The target was a DUF2218 domain-containing protein from Corynebacterium, possibly represented by a single domain. Its binding site consisted mainly of helices and loops, with hydrophobic side chains set among charged ones. The binder was a nanobody (VHH) of 122 residues.

Target sequence: MTSSTARVSTQRPARYAKQLAEHFGRKITASWDGETGRGTLLFDAPDRPLRGEVSLVAGEGVLLMHAECESEEQQELLERVVGLHLVRFGQRDELVVRWRRTGGAEGSTWTVADLD

Starting nanobody sequence: QVQLQESGGGLVQPGGSLRLSCAASGFTFSDYDMSWVRQAPGEGREWVSYIYRDGSYTYYARSVKGRFTIARDNVKNTLYLLMDSLKSDDTAVYYCARYPNILSWWDDPPHWGQGTQVTVSS

Folding the sequences together gives this model.
């Protein structure tokens, strides 16, 4: 098991969390609860190359994402998939998704420049 | 029109090896991430391996990691799966899959090849 966390600065954390859950929820098990400010994405589609789980928490000025995967390779792919989608949704806000691995090591970083 | 043609399947004993190939045509192969997916009798499709469009990243399902190797040749427009240490549980039809852009994965289905049968039995 591996894990990573991203703290995404935004004035609209709940909006983006809801958008992530609605987008991925067309294919995977996903949820967003606006009353608690919490949600999950469970990447469980058998015919897609990604297996992992993301916890979403809308905080004050921040969207917190915690991702767990069974391997380092899956963690890298999850960071890319989730990071690029959030950056696309938040282009106007110029969102930056910087993942950090458990133990403080650097994960991947995604910005609008990566959408091309 | 997009075509994916798998080959290299067959009957092999446990512990044996096979190399699958997927010839791609009708699109710019080097623009697409590619995958191998398999389907055992009576089961749904199960992802096996994934390779980034330039070959820089490869990913494997836990059940095949260390035994299978995905590779691509963007000059010959061919995707490969080298399978070593084959087990009876690897018996399946293996499909080459062209994935859409990563941002469209959840909107669009991949394009599938026709499949090649791999049978591992003593």
């Amino acid at each position: 098991m591996t894990s990573s966390t991203a703290r995404v600065s935004t004035q609209r954390p709940a909006r983006y969390a809801k958008q992530l859950a609605e987008h991925f929820g067309r294919k995977i098990t996903a949820s967003w609860d606006g009353e608690t400010g919490r949600g999950t994405l469970l990447f469980d589609a058998p015919d897609r190359p990604l297996r992992g789980e993301v916890s979403l928490v809308a905080g004050e000025g921040v969207l917190l994402m915690h991702a767990e995967c069974e391997s380092e390779e899956q963690q890298e792919l999850l960071e890319r998939v989730v990071g690029l989608h959030l950056v696309r949704f938040g282009q106007r806000d110029e969102l930056v998704v910087r993942w950090r691995r458990t133990g403080g090591a650097e994960g991947s970083t995604w910005t609008v420049a990566d959408l091309d | 029109q997009v075509q994916l043609q798998e080959s290299g399947g067959g009957l092999v004993q446990p512990g044996g090896s096979l190399r699958l190939s997927c010839a791609a045509s009708g699109f710019t192969f080097s623009d697409y991430d590619m995958s191998w997916v398999r389907q055992a009798p009576g089961e749904g499709r199960e992802w096996v391996s994934y390779i980034y469009r330039d070959g820089s990243y490869t990913y494997y399902a836990r059940s095949v990691k260390g035994r299978f190797t995905i590779a691509r040749d963007n000059v010959k427009n061919t995707l490969y799966l080298l399978m070593d240490s084959l087990k009876s549980d690897d018996t399946a039809v293996y499909y080459c899959a062209r994935y859409p852009n990563i941002l469209s994965w959840w909107d669009d289905p991949p394009h599938w090849g026709q499949g090649t049968q791999v049978t591992v039995s003593s």

All structures and binding effects described here were predicted, not measured. Residues are numbered sequentially along each chain, not by an antibody scheme, and all substitutions were made in the binder.

At the start, CDR3 residues I102, L103, W105 and W106 lay against the target, with W106 among target F24, K27, I28, F43, L50 and V81. From CDR2, Y52 met target R80, and Y59 met target E73 and L77. Each round modified the parent sequence, meaning the best design up to that point.

Round 1 made the CDR2 substitution T58N, which left predicted binding about the same. Threonine and asparagine, both small and polar, only grazed target E73, so there was apparently little to gain or lose. T58 was retained.

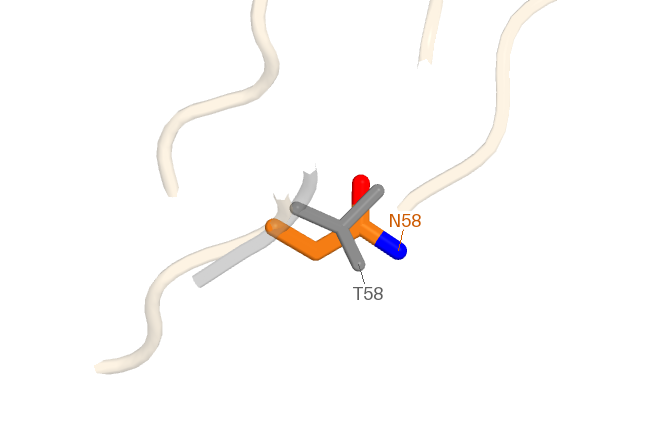
T58N is shown with the old side chain gray and the new one orange; target residues, blue in close-ups, are too distant to appear here. In every panel, a dashed line is a polar contact in that particular model; the description keeps to bonds found in a majority of the models.

Round 2 combined P100K and D108H in CDR3 and gave a predicted gain. P100 had no steady partner, whereas K100 rested against target D116, an acidic residue suited to lysine. Position 108 stayed at the fringe of target R48. Elsewhere, framework Y60 gained a backbone hydrogen bond to target E73, while binder L103 lost one to target H85. Neither substitution could be credited alone, and both entered the parent sequence.

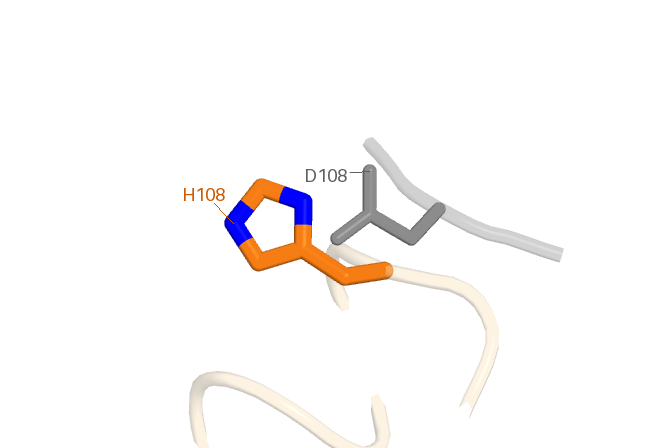
D108H is shown, with no target residue near enough to draw.

In round 3, Y59K in CDR2 with I102M and D107H in CDR3 was predicted to bind far worse. In the parent sequence, Y59 had packed against target E73 and L77, I102 had met target L77 and R80, and D107 had formed a salt bridge with target R88. The variant could not be placed reliably, so the loss could not be traced to any one contact. It was discarded.

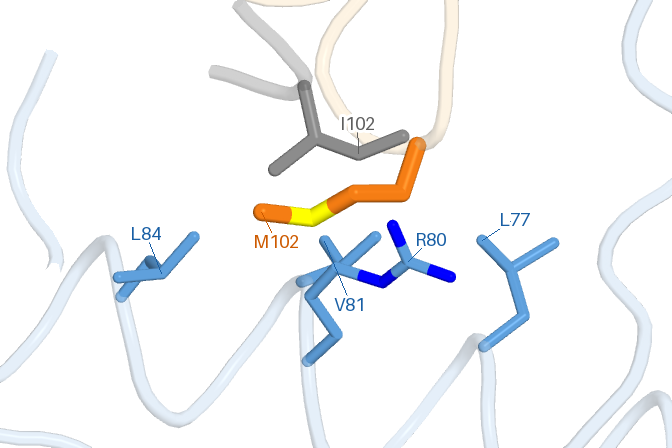
I102M is shown with target L77, R80, V81 and L84.

Round 4 introduced Y59R, W105V and W106N, which the calculation strongly disfavored. W105 had lain against target R48, P49 and L77, and W106 had occupied the largely hydrophobic pocket around target F24, F43 and L50. No dependable binding geometry emerged. The smaller valine and polar asparagine probably could not replace the indole rings, although Y59R may also have contributed.

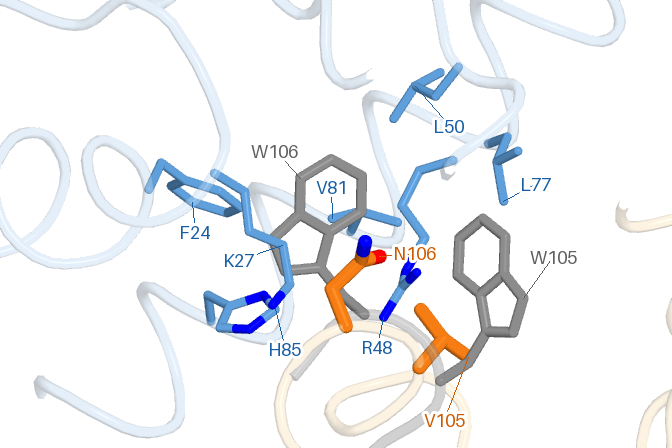
W106N and W105V are overlaid on the earlier design's pose, with target F24, K27, R48, L50, L77, V81 and H85.

Round 5 paired N101L with D107N in CDR3, for a large predicted loss. N101 had brushed target D116, but leucine found no lasting partner. D107 had hydrogen-bonded to target H23 and H85 besides pairing with R88, and the neutral asparagine kept only the bond to H23. Lost charge pairing was a plausible contributor, though it was not separated from the change at 101.

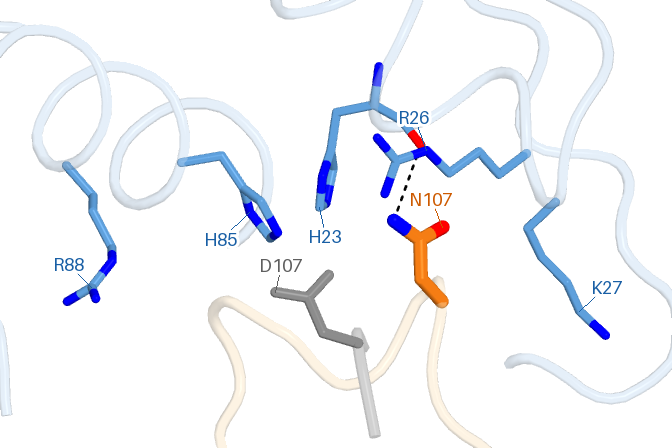
D107N is shown with target H23, R26, K27, H85 and R88.

In round 6, R53K and G55S in CDR2 with Y99H in CDR3 came out ahead in the prediction. The local contacts did not explain this: K53 only skimmed target D116, where R53 had made a salt bridge, and positions 55 and 99 had no steady contact before or after. Framework W47 gained contacts along target P46, D47 and R48, while binder D107 lost its hydrogen bonds to the target histidines. All three substitutions were carried forward.

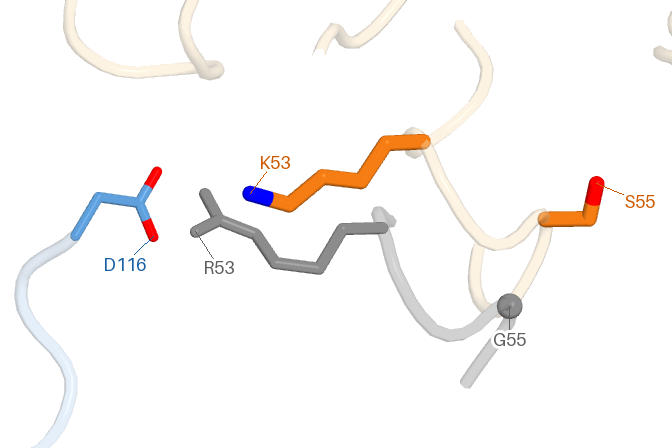
R53K and G55S are shown with target D116.

Round 7 tested Y57R in CDR2 with L103F in CDR3, and the variant was predicted to bind more weakly. Position 57 traded packing against target R80 for a salt bridge with target E76. F103 met the same target residues as leucine had, L84, H85 and R88, so its larger ring reached no new partner. Binder Y60 also lost its bond to target E73. Neither substitution was kept.

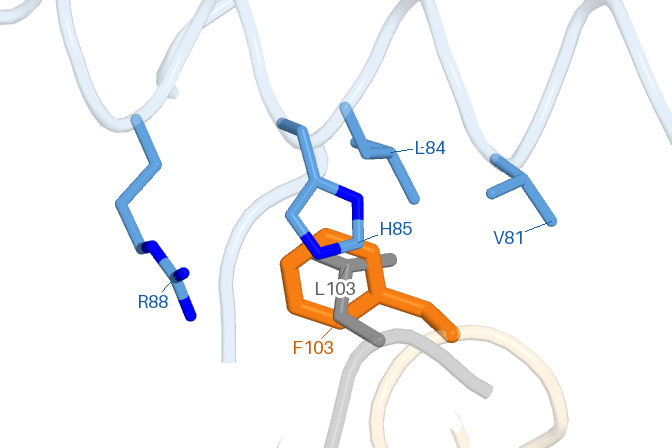
L103F is shown with target V81, L84, H85 and R88.

Round 8 combined the reversions K53R and K100P with H108G and came out far behind in the prediction. None of these positions made more than a glancing contact in either design. Elsewhere, binder Y57 shifted from target R80 to E76, and framework Y60 and K65 lost their polar links to target E73. The effect may therefore have been indirect, through the way the nanobody sat on that helix.

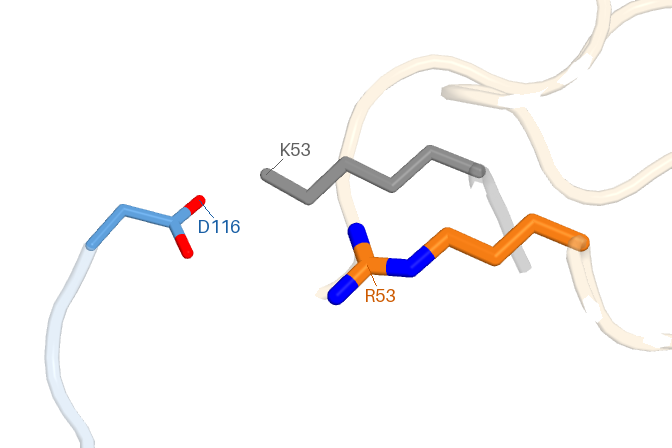
K53R is shown with target D116.

D107Q alone, in round 9, was disfavored by the calculation. The longer, uncharged glutamine still reached target R88, but through a hydrogen bond in place of the salt bridge. With the rest of the binder unchanged, aspartate appeared to suit this basic patch better than the amide did.

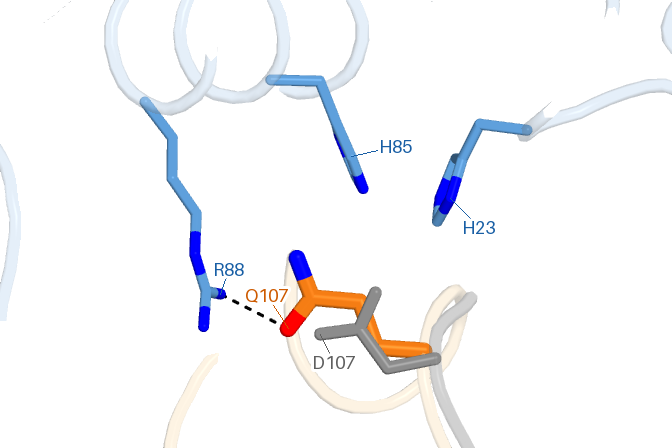
D107Q is shown with target H23, H85 and R88.

In round 10, K53T gave a predicted loss. Lysine had made marginal contact with target D116, and the short, neutral threonine had no steady partner. A positive charge near that aspartate may have helped even without close pairing.

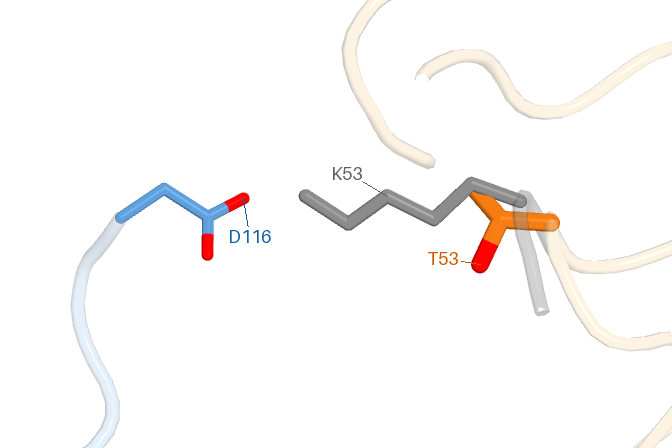
K53T is shown with target D116.

Round 11 brought together S55G, I102F and W106F, and the variant was predicted to bind much more weakly. Position 55 remained out of contact, and F102 added target R80 and V81 to the L77 contact made by isoleucine. F106 lay against target R48, P49, L50 and V81, but no longer reached F24, K27, I28, F43 or H85. Poorer filling of the pocket was a likely cost, although added bulk at 102 could also have been responsible.

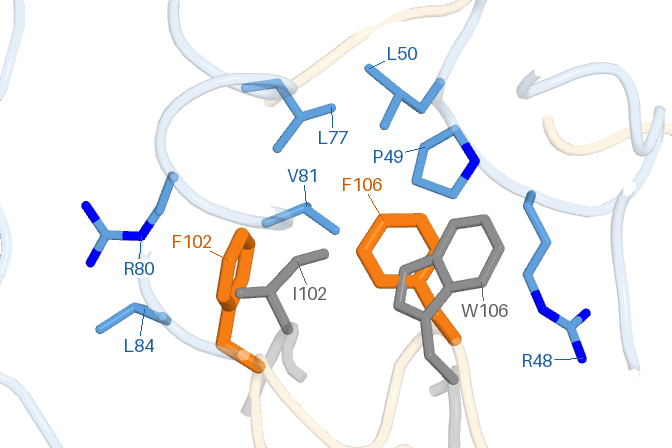
W106F and I102F are shown with target R48, P49, L50, L77, R80, V81 and L84.

Round 12 made the single substitution I102W, which produced a large predicted loss. Isoleucine had sat against target L77, whereas the tryptophan variant had no reliable placement on the target. The space beside this helix was probably too tight for an indole, a reading compatible with the loss that accompanied phenylalanine here.

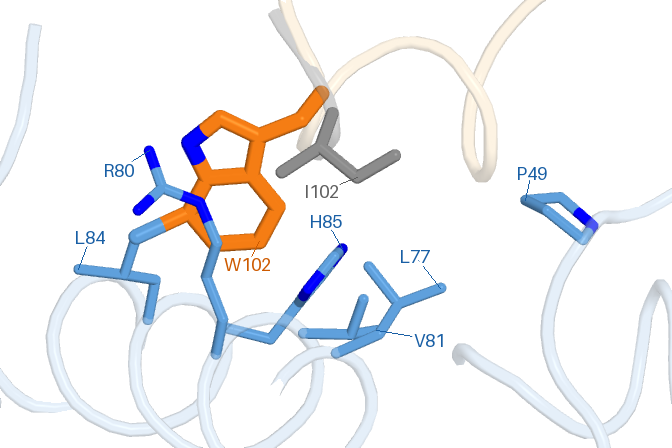
I102W is shown with target P49, L77, R80, V81, L84 and H85.

In round 13, Y59H with D107H was strongly disfavored by the calculation. H59 still met target E73 and L77, though with a smaller, more polar ring. H107 leaned on target H23 and hydrogen-bonded to H85, but lacked the salt bridge to R88. Binder Y57 also lost its packing against target R80, and Y60 its bond to target E73. Either substitution could have driven the result.

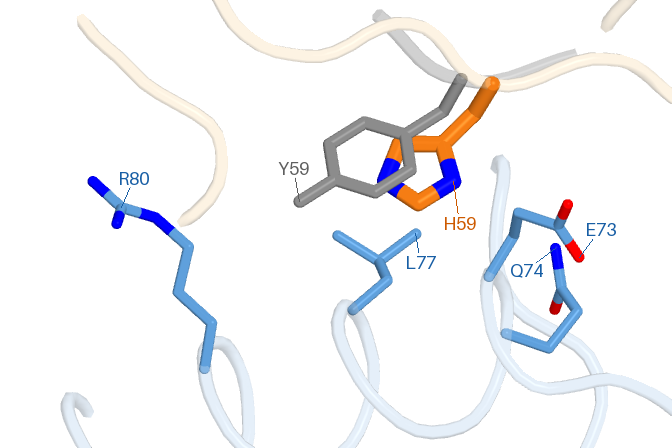
Y59H is shown with target E73, Q74, L77 and R80.

Round 14 applied K53R and K100P while keeping H108, and the variant was predicted to bind far worse. R53 lay near target R80, a potentially repulsive pairing, and position 100 had no steady contact as either residue. Binder Y52 and Y60 lost their hydrogen bonds to target R80 and E73, respectively. H108G was thus unnecessary for a large loss like that of round 8. Proline may have constrained CDR3, but the two reversions were not separated.

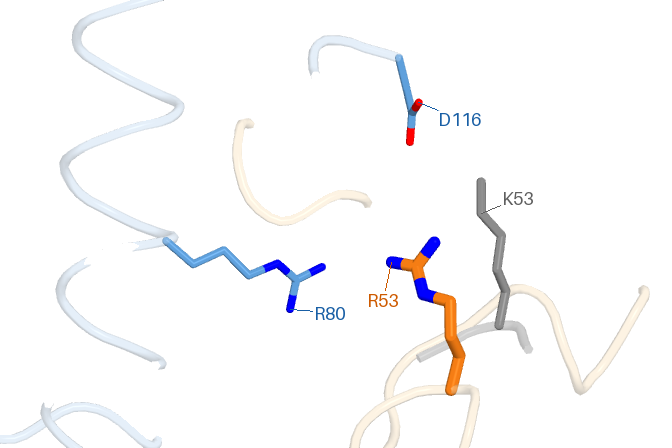
K53R is shown with target R80 and D116.

K53Y, in round 15, came out behind in the prediction. Tyrosine gave up the slight contact with target D116 and found no other. Since a small and a large neutral residue had both fared worse, the charge of lysine seemed to matter more than its size.

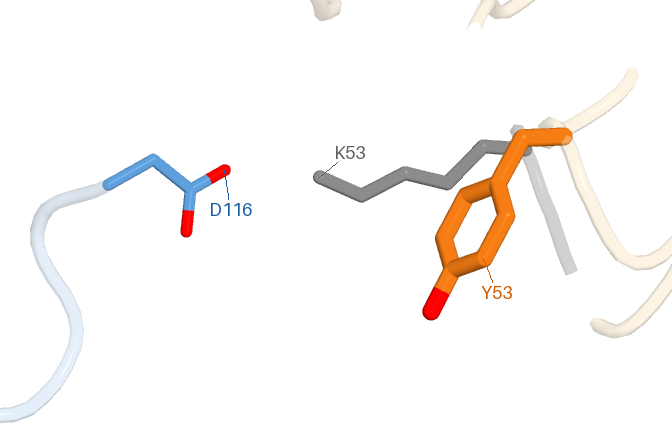
K53Y is shown with target D116.

Round 16 combined Y52D, Y57L and D107I, with no clear change in predicted binding. D52 lost the hydrogen bond and packing that tyrosine had made with target R80. L57 only grazed target E76 and R80, and I107 exchanged the salt bridge for faint contacts with target H23, H85 and R88. The contacts did not explain this tolerance, but the salt bridge was evidently dispensable in this combination. The parent sequence was retained.

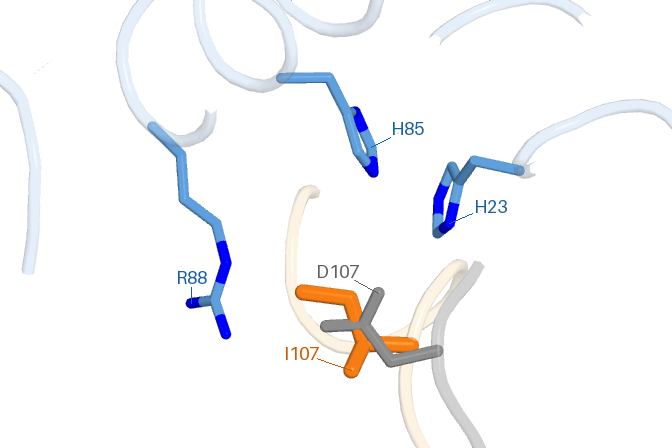
D107I is shown with target H23, H85 and R88.

In round 17, N101A with D107N led to a large predicted loss. Alanine lost the light contact with target D116, and N107 merely skimmed target H23 and H85 without pairing with R88. As in round 5, binder Y60 lost its bond to target E73. Both rounds replaced N101, so neither loss could be assigned to D107N alone.

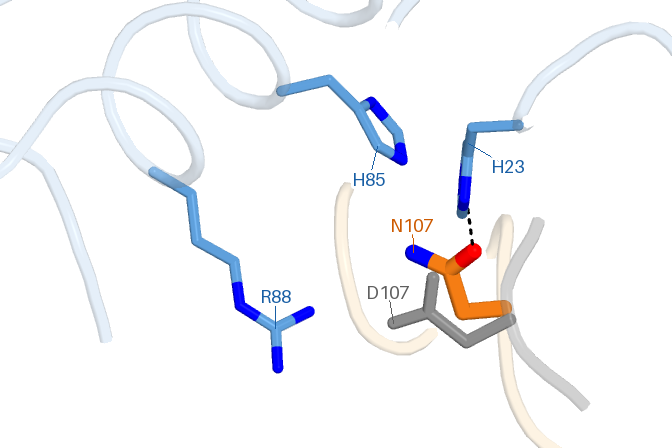
D107N is shown with target H23, H85 and R88.

Round 18 tested W105K, which was predicted to bind much more weakly. Tryptophan had covered target R48 and P49 and made a backbone hydrogen bond to R48. The lysine variant yielded no trustworthy complex. A flat ring suits packing against proline and arginine, and lysine probably removed that surface while bringing a like charge toward R48.

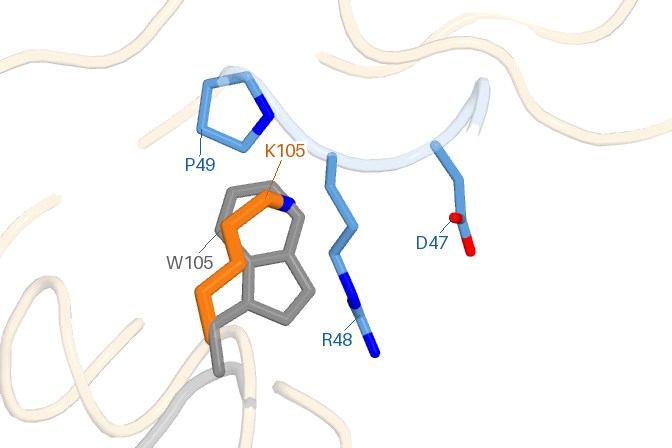
W105K is shown with target D47, R48 and P49.

Round 19 tested Y52R, which was predicted to bind much more tightly. Arginine gave up tyrosine's hydrogen bond and packing with target R80 and formed a salt bridge with target D116. Neighboring binder K53 now paired with D116 as well, and binder Y59 extended its packing to target P49. These gains apparently outweighed the closeness of R52 to the like-charged target R80. The substitution was kept.

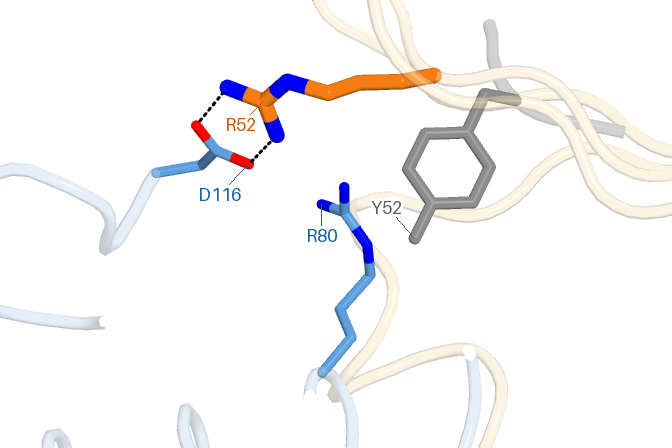
Y52R is shown with target R80 and D116.

The round 19 design was the best overall, carrying Y52R, R53K, G55S, Y99H, P100K and D108H. It was predicted to bind far better than the starting nanobody, and its interface was modelled with confidence.

Final nanobody sequence: QVQLQESGGGLVQPGGSLRLSCAASGFTFSDYDMSWVRQAPGEGREWVSYIRKDSSYTYYARSVKGRFTIARDNVKNTLYLLMDSLKSDDTAVYYCARHKNILSWWDHPPHWGQGTQVTVSS

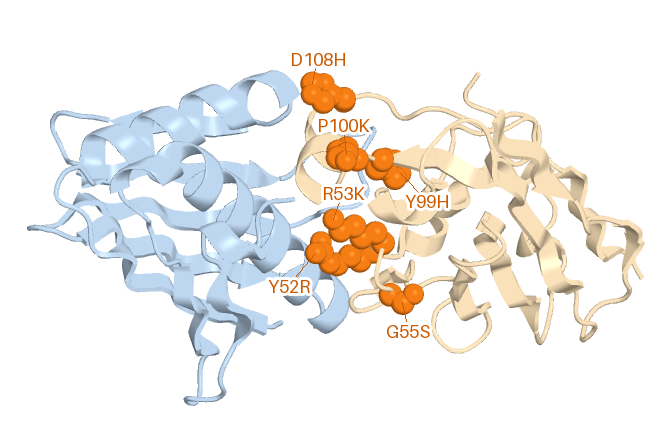
The final complex is shown with the target pale blue, the binder pale orange and the side chains that differ from the start as orange spheres.

Against this target, the predictions favored a hydrophobic CDR3 core flanked by complementary charges. The core comprised binder W106 in the pocket around target F24, F43 and V81, W105 against target R48 and P49, and the aliphatic I102 and L103 along the helix bearing target R80 and L84. In CDR2, they favored long, positively charged side chains facing target D116, specifically arginine at 52 and lysine at 53. Aspartate at 107 was preferred to glutamine beside target R88, although one combination tolerated isoleucine. Binder Y59, Y60 and K65 held target E73, and loss of the Y60 backbone bond repeatedly accompanied weaker predicted binding.

The clearest changes to avoid, each disfavored on its own, were lysine at 105, tryptophan at 102, threonine or tyrosine at 53, and glutamine at 107. The predictions also favored keeping Y59, K100, N101, L103 and W106, although that evidence came only from combined substitutions.